The surface covered by this nanobody brought together two distant stretches of its target, a C2H2-type domain-containing protein from Nitrospirota. One was a strand, loop and helix near the N-terminus, and the other a loop and strand much later in the chain.

Target sequence: MTQIIRSGAFLQQCWSVHPLCVQIKRMAGDRTLVLICTSCKSAHHLALGMVTPQESAAQAPTGSAAGGAADRGAALLTDCVARHQAALTLRDMDVFQDLVRFRCAECRRHYEVTVSSFETHQR

Starting nanobody: EVQLVESGGGLVQAGESLRLSCAASGSTSSILFTGWYRQPPGKQREGVAAISSVGVLFYAESVKGRFAISKANAKNTVYLQMNSLRPEDTAVYYCKVKTADRPYWGQGTQVTVSS

In silico complex, binder last:
Amino acid sequence: MTQIIRSGAFLQQCWSVHPLCVQIKRMAGDRTLVLICTSCKSAHHLALGMVTPQESAAQAPTGSAAGGAADRGAALLTDCVARHQAALTLRDMDVFQDLVRFRCAECRRHYEVTVSSFETHQR
Amino acid sequence: EVQLVESGGGLVQAGESLRLSCAASGSTSSILFTGWYRQPPGKQREGVAAISSVGVLFYAESVKGRFAISKANAKNTVYLQMNSLRPEDTAVYYCKVKTADRPYWGQGTQVTVSS
């Protein structure tokens, strides 16, 4: 029986308990990132909001205007998932703001991603 | 169908401590995450501390080492111990729970720290 969970709390708990089991699987459809957890046997569908590539030298966001920049950041992450999936890892989550942070070891780029909605499918 | 009641707020001087309580009732077994958020005067609400249903703790960087979150499962109550309080900790503090379907919020309790 497939259970559908629309709260981000399940991914947050899954990441907290067994972070090494959480893997980036693919980009699906129009800006939906799919993660899997091999321990919980769950698929987490994250609808991407703003995708901010960062961490060349910046610590705090400068607050730069980014109306159309979300599409560019999402495009960069999508390309990274397609070309460097094995090098892309989930590094951190901000459970209070529904933010997730990834790093690609090939591009040496970090991504800070707001998640506009979560959908977890557990079998 | 989860109700939350915060308590323990008040006026204190800088350097003092307060303990906030969030008592949950209703369908409490469905709770996956309980967190404290605060809204300082004129600012957006921000996360403070949280505890998962399996006991994993989360803290905002600004409160690490000063605040401690804990849970008393027998009382369905989550506590926020706030030590070494500063005037910038002044805010309305809200309890939030996340269930599988939706979040629930408490009414808020005022904490005011005078210098």

All structures and outcomes below were computed, and none was confirmed by experiment. Residues are numbered sequentially along each chain, without an antibody numbering scheme. Each round made one mutation in the working design, the best binder up to that point, and only predicted improvements were carried forward.

## Round 1: K98Q

The K98Q variant was predicted to bind less tightly than the starting design. In CDR3, the binder's K98 had packed against target A9, hydrogen-bonded to Q12 and the V95 backbone, and formed a salt bridge with target D98. Glutamine is shorter and uncharged, so it could not supply that bridge, although the variant's pose was too uncertain to confirm the cause.

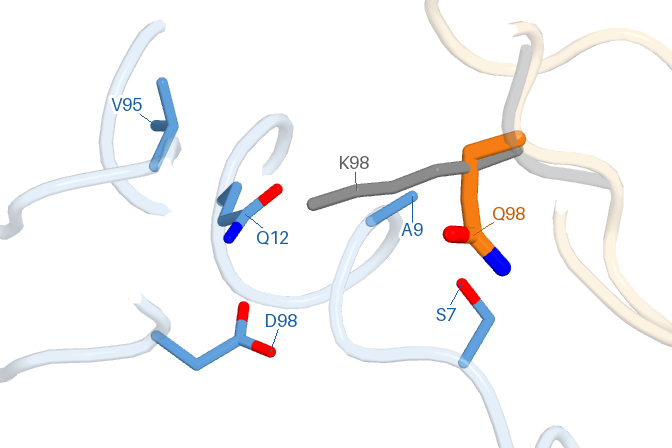
K98Q, laid onto the earlier pose, near target S7, A9, Q12, V95 and D98, with the old side chain gray, the new one orange and the target's residues blue. Only one of the repeated predictions is pictured each time, with dashes for its possible hydrogen bonds; the text goes by what most predictions agree on, which may be fewer bonds.

## Round 2: F33L

Carrying F33L, the binder was expected to attach more firmly. This CDR1 phenylalanine had rested on target V95, whereas leucine only grazed A9 and Q12. A smaller, more flexible hydrophobic group may have fitted better, but the contacts alone did not explain the gain. F33L entered the working design.

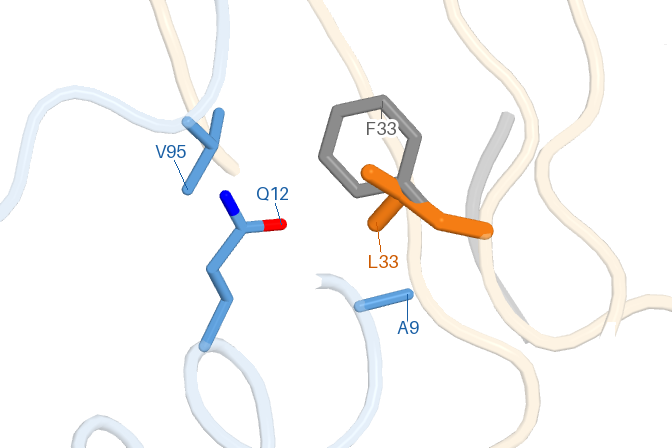
F33L beside target A9, Q12 and V95.

## Round 3: T99I

Applied to the working design, T99I strongly disfavored binding in the prediction. The CDR3 threonine had made a backbone hydrogen bond to target S7, but isoleucine kept no stable contact. Binder K98 also lost its contacts with target A9 and the V95 backbone. New packing by binder V56, F58 and D101 suggested that the nanobody had shifted to a poorer fit.

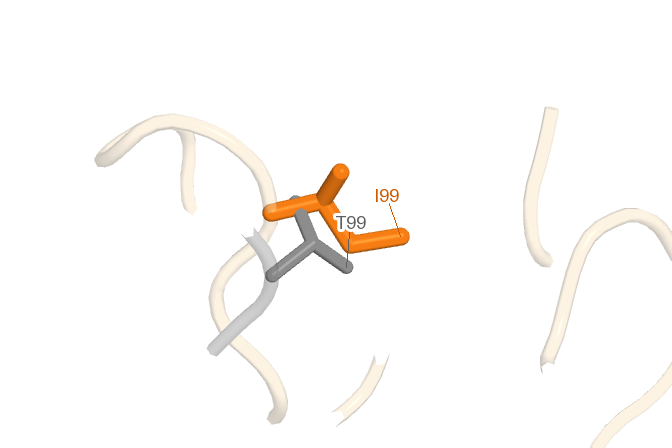
T99I, with the old binder laid onto the new pose and no target residue near enough to draw.

## Round 4: A100M

The A100M variant's predicted binding was better than that of the working design. The CDR3 alanine had packed on target I5 and made backbone-to-backbone hydrogen bonds with R6 and S7. Methionine retained the R6 bond and reached Q3 in the target's strand. That longer nonpolar reach probably outweighed the lost contacts, and A100M was kept.

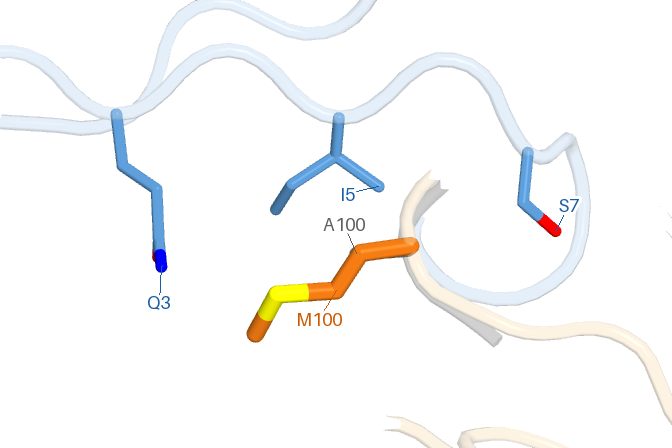
A100M with target Q3, I5 and S7.

## Round 5: A50Y

Following A50Y, the binder was predicted to bind much less tightly. At the base of CDR2, A50 had set its methyl group against target F96. A tyrosine probably crowded the space needed by that ring, though no reliable pose was obtained for the variant.

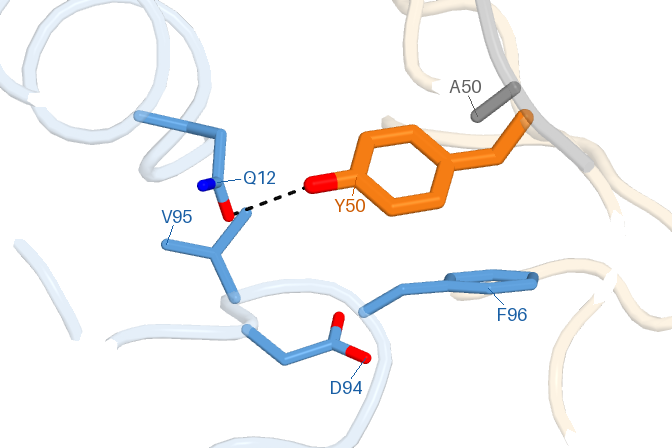
A50Y near target Q12, D94, V95 and F96.

## Round 6: L32P

The L32P complex was modelled as less tight than that of the working design. Proline preserved this CDR1 leucine's packing on target A9 and added F10, but binder S52 lost its hold on target Q13, and binder K98 left A9. Proline's rigid ring may have reseated the loop, at a cost that fresh packing by binder V56 and M100 did not repay.

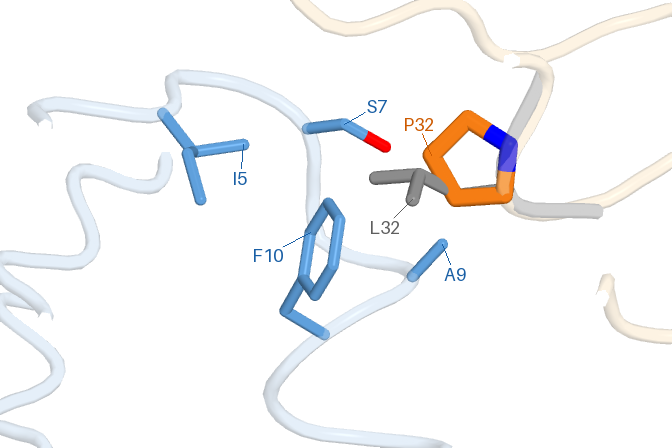
L32P with target I5, S7, A9 and F10.

## Round 7: K98N

With K98N, the binder was expected to attach less firmly. Asparagine merely brushed target S7 and A9, giving up lysine's hydrogen bonds and its salt bridge to target D98. Binder T99 also lost its bond to target S7, and binder S52 its packing on Q13. Both neutral amides had now fallen short, suggesting that the position needed lysine's length, charge or both.

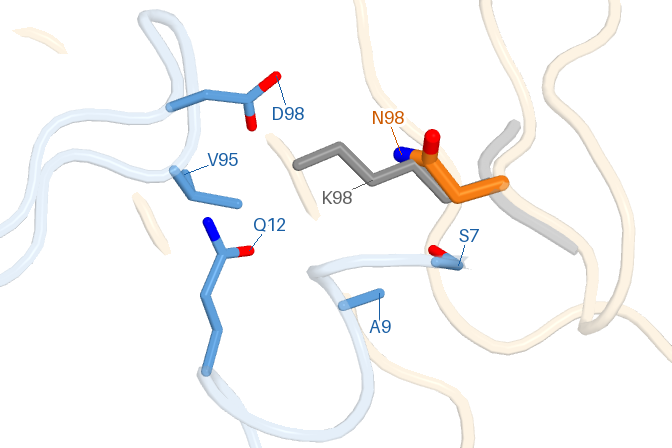
K98N near target S7, A9, Q12, V95 and D98.

## Round 8: S52A

S52A was roughly neutral for predicted binding. The CDR2 serine had both packed against target Q13 and hydrogen-bonded to it, while alanine retained only the packing. The hydroxyl therefore seemed to add little, perhaps because water could satisfy the same polar groups. The working design kept serine.

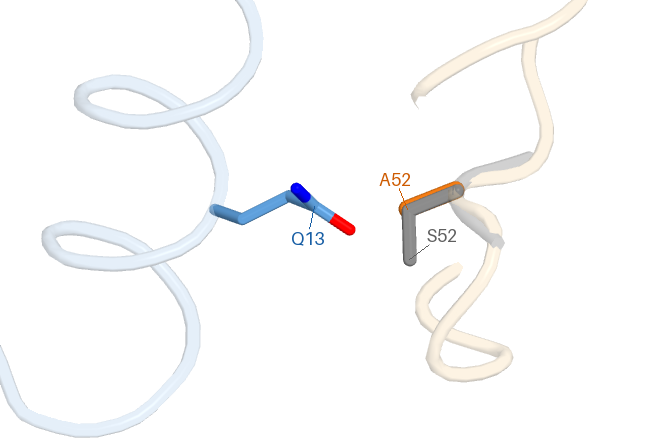
S52A beside target Q13.

## Round 9: S53L

Computed binding was better for the S53L variant. Serine and leucine alike made only glancing contact with target Q13, but the neighboring binder residue, V54, gained a backbone hydrogen bond to it. Leucine may thus have acted indirectly, by settling CDR2 against the target helix. The mutation was carried forward.

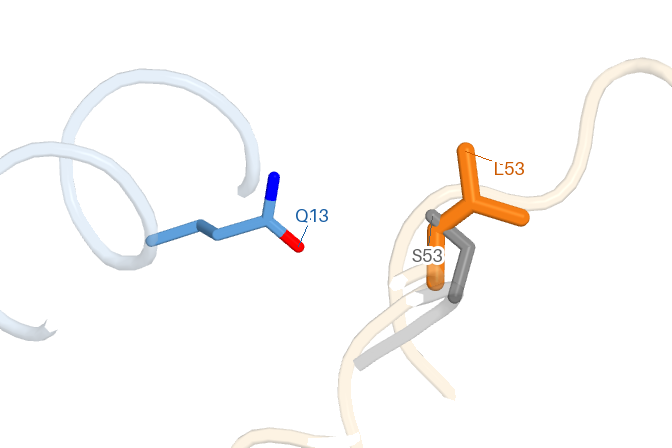
S53L beside target Q13.

## Round 10: L32F

After L32F, predicted binding was far weaker. Leucine had packed against target A9, and the broader, rigid phenylalanine ring may not have fitted there. The variant could not be placed on the target with confidence, so this explanation remained tentative.

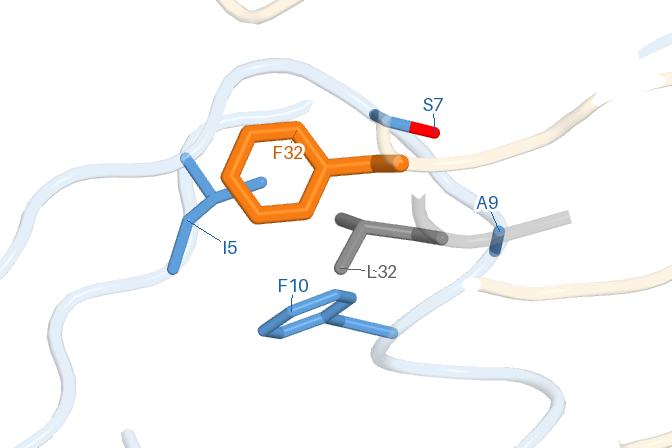
L32F near target I5, S7, A9 and F10.

## Round 11: L53D

The L53D variant was predicted to bind much less tightly than the working design. Aspartate, like leucine, scarcely met target Q13. Around it, however, binder S52 lost its packing on Q13, and hydrogen bonds from binder V54 to Q13 and binder K98 to Q12 disappeared. A charged, strongly hydrated group probably unsettled the loop that leucine had supported.

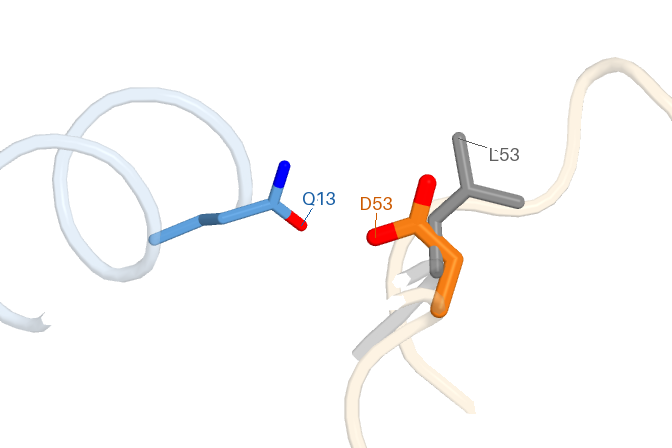
L53D beside target Q13.

## Round 12: L32V

Carrying L32V, the binder was expected to attach far less firmly. Valine still packed on target A9, but target Q13 lost its packing with binder S52 and its hydrogen bond to the V54 backbone. Hydrophobicity alone was apparently insufficient, and the shorter side chain may have changed how the binder sat on the helix.

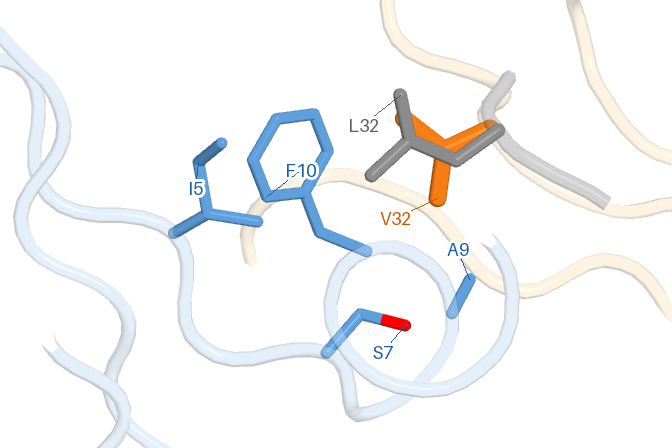
L32V with target I5, S7, A9 and F10.

## Round 13: V56P

In the model, V56P disfavored binding. The CDR2 valine had lightly touched target Q13, S16 and V17, and proline was similarly peripheral, near Q12 and S16. Although binder L32, V54 and F58 gained packing, binder L33 left target A9, and binder Y37 and S52 lost hydrogen bonds to F96 and Q13, respectively. Proline's backbone constraint may have caused this rearrangement.

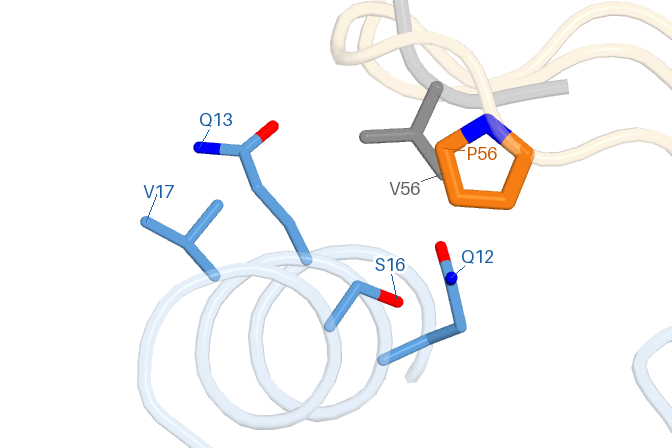
V56P near target Q12, Q13, S16 and V17.

## Round 14: M100A

Predicted binding was worse for M100A, which reversed round 4. Alanine kept the backbone bond to target R6 and packed on I5, but the contact with Q3 was lost, as was that between binder L33 and target A9. This supported the inference that methionine's reach was useful.

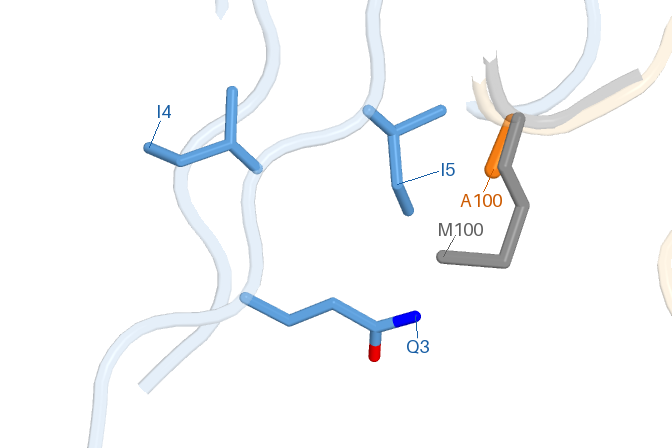
M100A with target Q3, I4 and I5.

## Round 15: L32T

Following L32T, the binder was predicted to bind much less tightly. Threonine exchanged packing on target A9 for contacts with S7 and F10, including a hydrogen bond to S7. Meanwhile, binder K98 lost target A9 and Q12, and binder F58 lost S16. Rigid, larger, smaller and polar replacements had all fared worse, suggesting that leucine's particular shape positioned the surrounding interface.

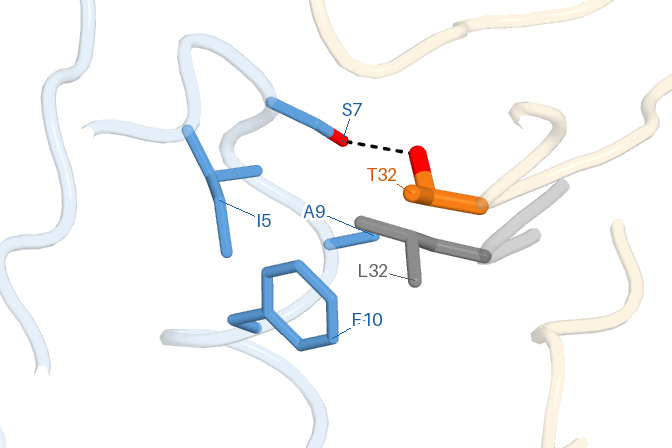
L32T with target I5, S7, A9 and F10.

## Round 16: Y59T

The Y59T complex was modelled as about as tight as that of the working design. This CDR2 tyrosine had only skimmed target F96, and threonine made no lasting contact. The ring apparently contributed little, but with nothing gained, tyrosine was retained.

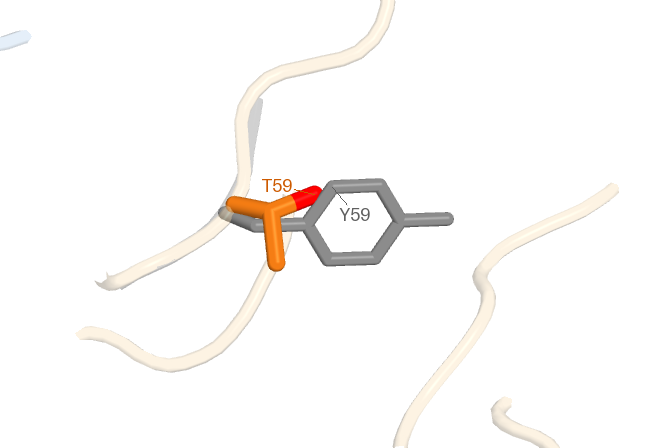
Y59T, with no target residue near enough to draw.

## Round 17: F58W

With F58W, the binder was expected to attach more firmly. The CDR2 phenylalanine had packed against target S16, V95 and F96. Tryptophan kept V95 and F96 and met Q13 in place of S16. Its broader ring system probably spanned the hydrophobic loop and the helix more effectively. F58W joined the working design.

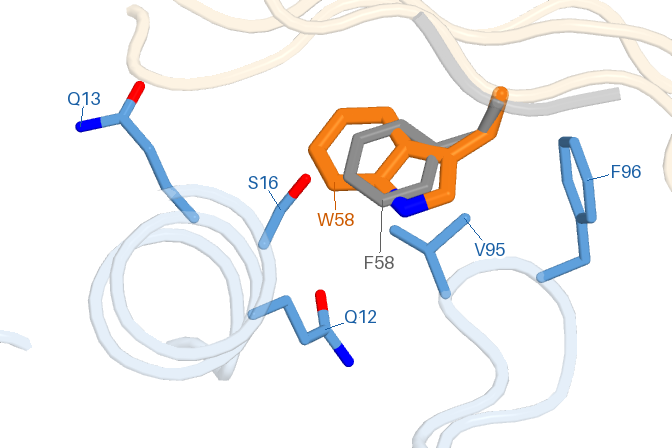
F58W among target Q12, Q13, S16, V95 and F96.

## Round 18: W58L

W58L heavily disfavored predicted binding. Leucine packed on target Q12 and V95 but did not reach Q13 or F96. Binder S52 also lost target Q13 and binder L33 lost A9, while binder V56 gained packing on S16. A smaller aliphatic group seemed unable to replace the broad aromatic face.

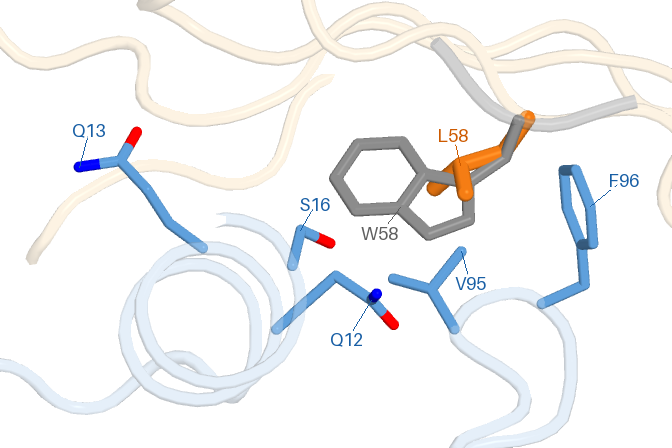
W58L among target Q12, Q13, S16, V95 and F96.

## Round 19: D101E

The D101E variant's computed binding was about equivalent to that of the working design. Both acidic side chains made only marginal contact with target R6, so lengthening this CDR3 residue produced no evident salt bridge. Aspartate stayed.

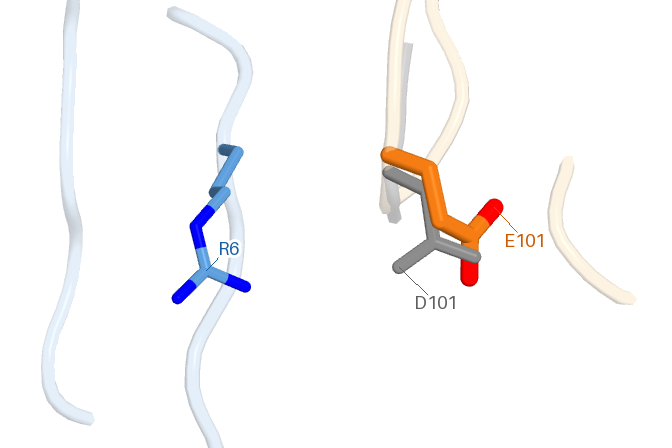
D101E near target R6.

## What the predictions favored

The best design carried F33L, S53L, F58W and A100M. It had a confidently modelled interface and was predicted to bind far better than the starting nanobody.

Final nanobody: EVQLVESGGGLVQAGESLRLSCAASGSTSSILLTGWYRQPPGKQREGVAAISLVGVLWYAESVKGRFAISKANAKNTVYLQMNSLRPEDTAVYYCKVKTMDRPYWGQGTQVTVSS

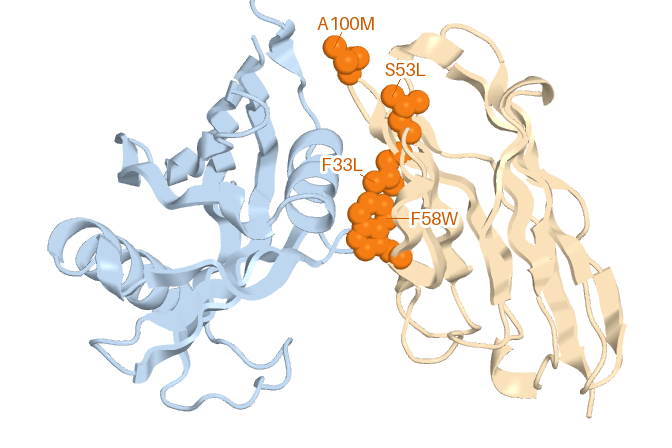
The whole final complex, with the target pale blue, the binder pale orange and the side chains that differ from the start as orange spheres.

Around the target's hydrophobic V95 and F96, the predictions favored a broad aromatic at binder position 58, leucine at 33 and a small residue at 50, with framework Y37 packing on F96 and bonding to its backbone. They favored a long, positive side chain at binder position 98, where lysine linked target A9, Q12, V95 and D98.

Along the target helix, the preferred binder had leucine at 32 against A9, and leucine at 53 beside the S52 and V54 that held Q13. Toward the target's N-terminus, binder T99 and M100 made backbone bonds to S7 and R6, while methionine's long side chain covered Q3 and I5.

Modest freedom remained at binder positions 52, 59 and 101. The predictions argued against replacing L32 or K98, adding bulk at 50, shrinking 58 or 100, and introducing an acid at 53, proline at 56 or isoleucine at 99.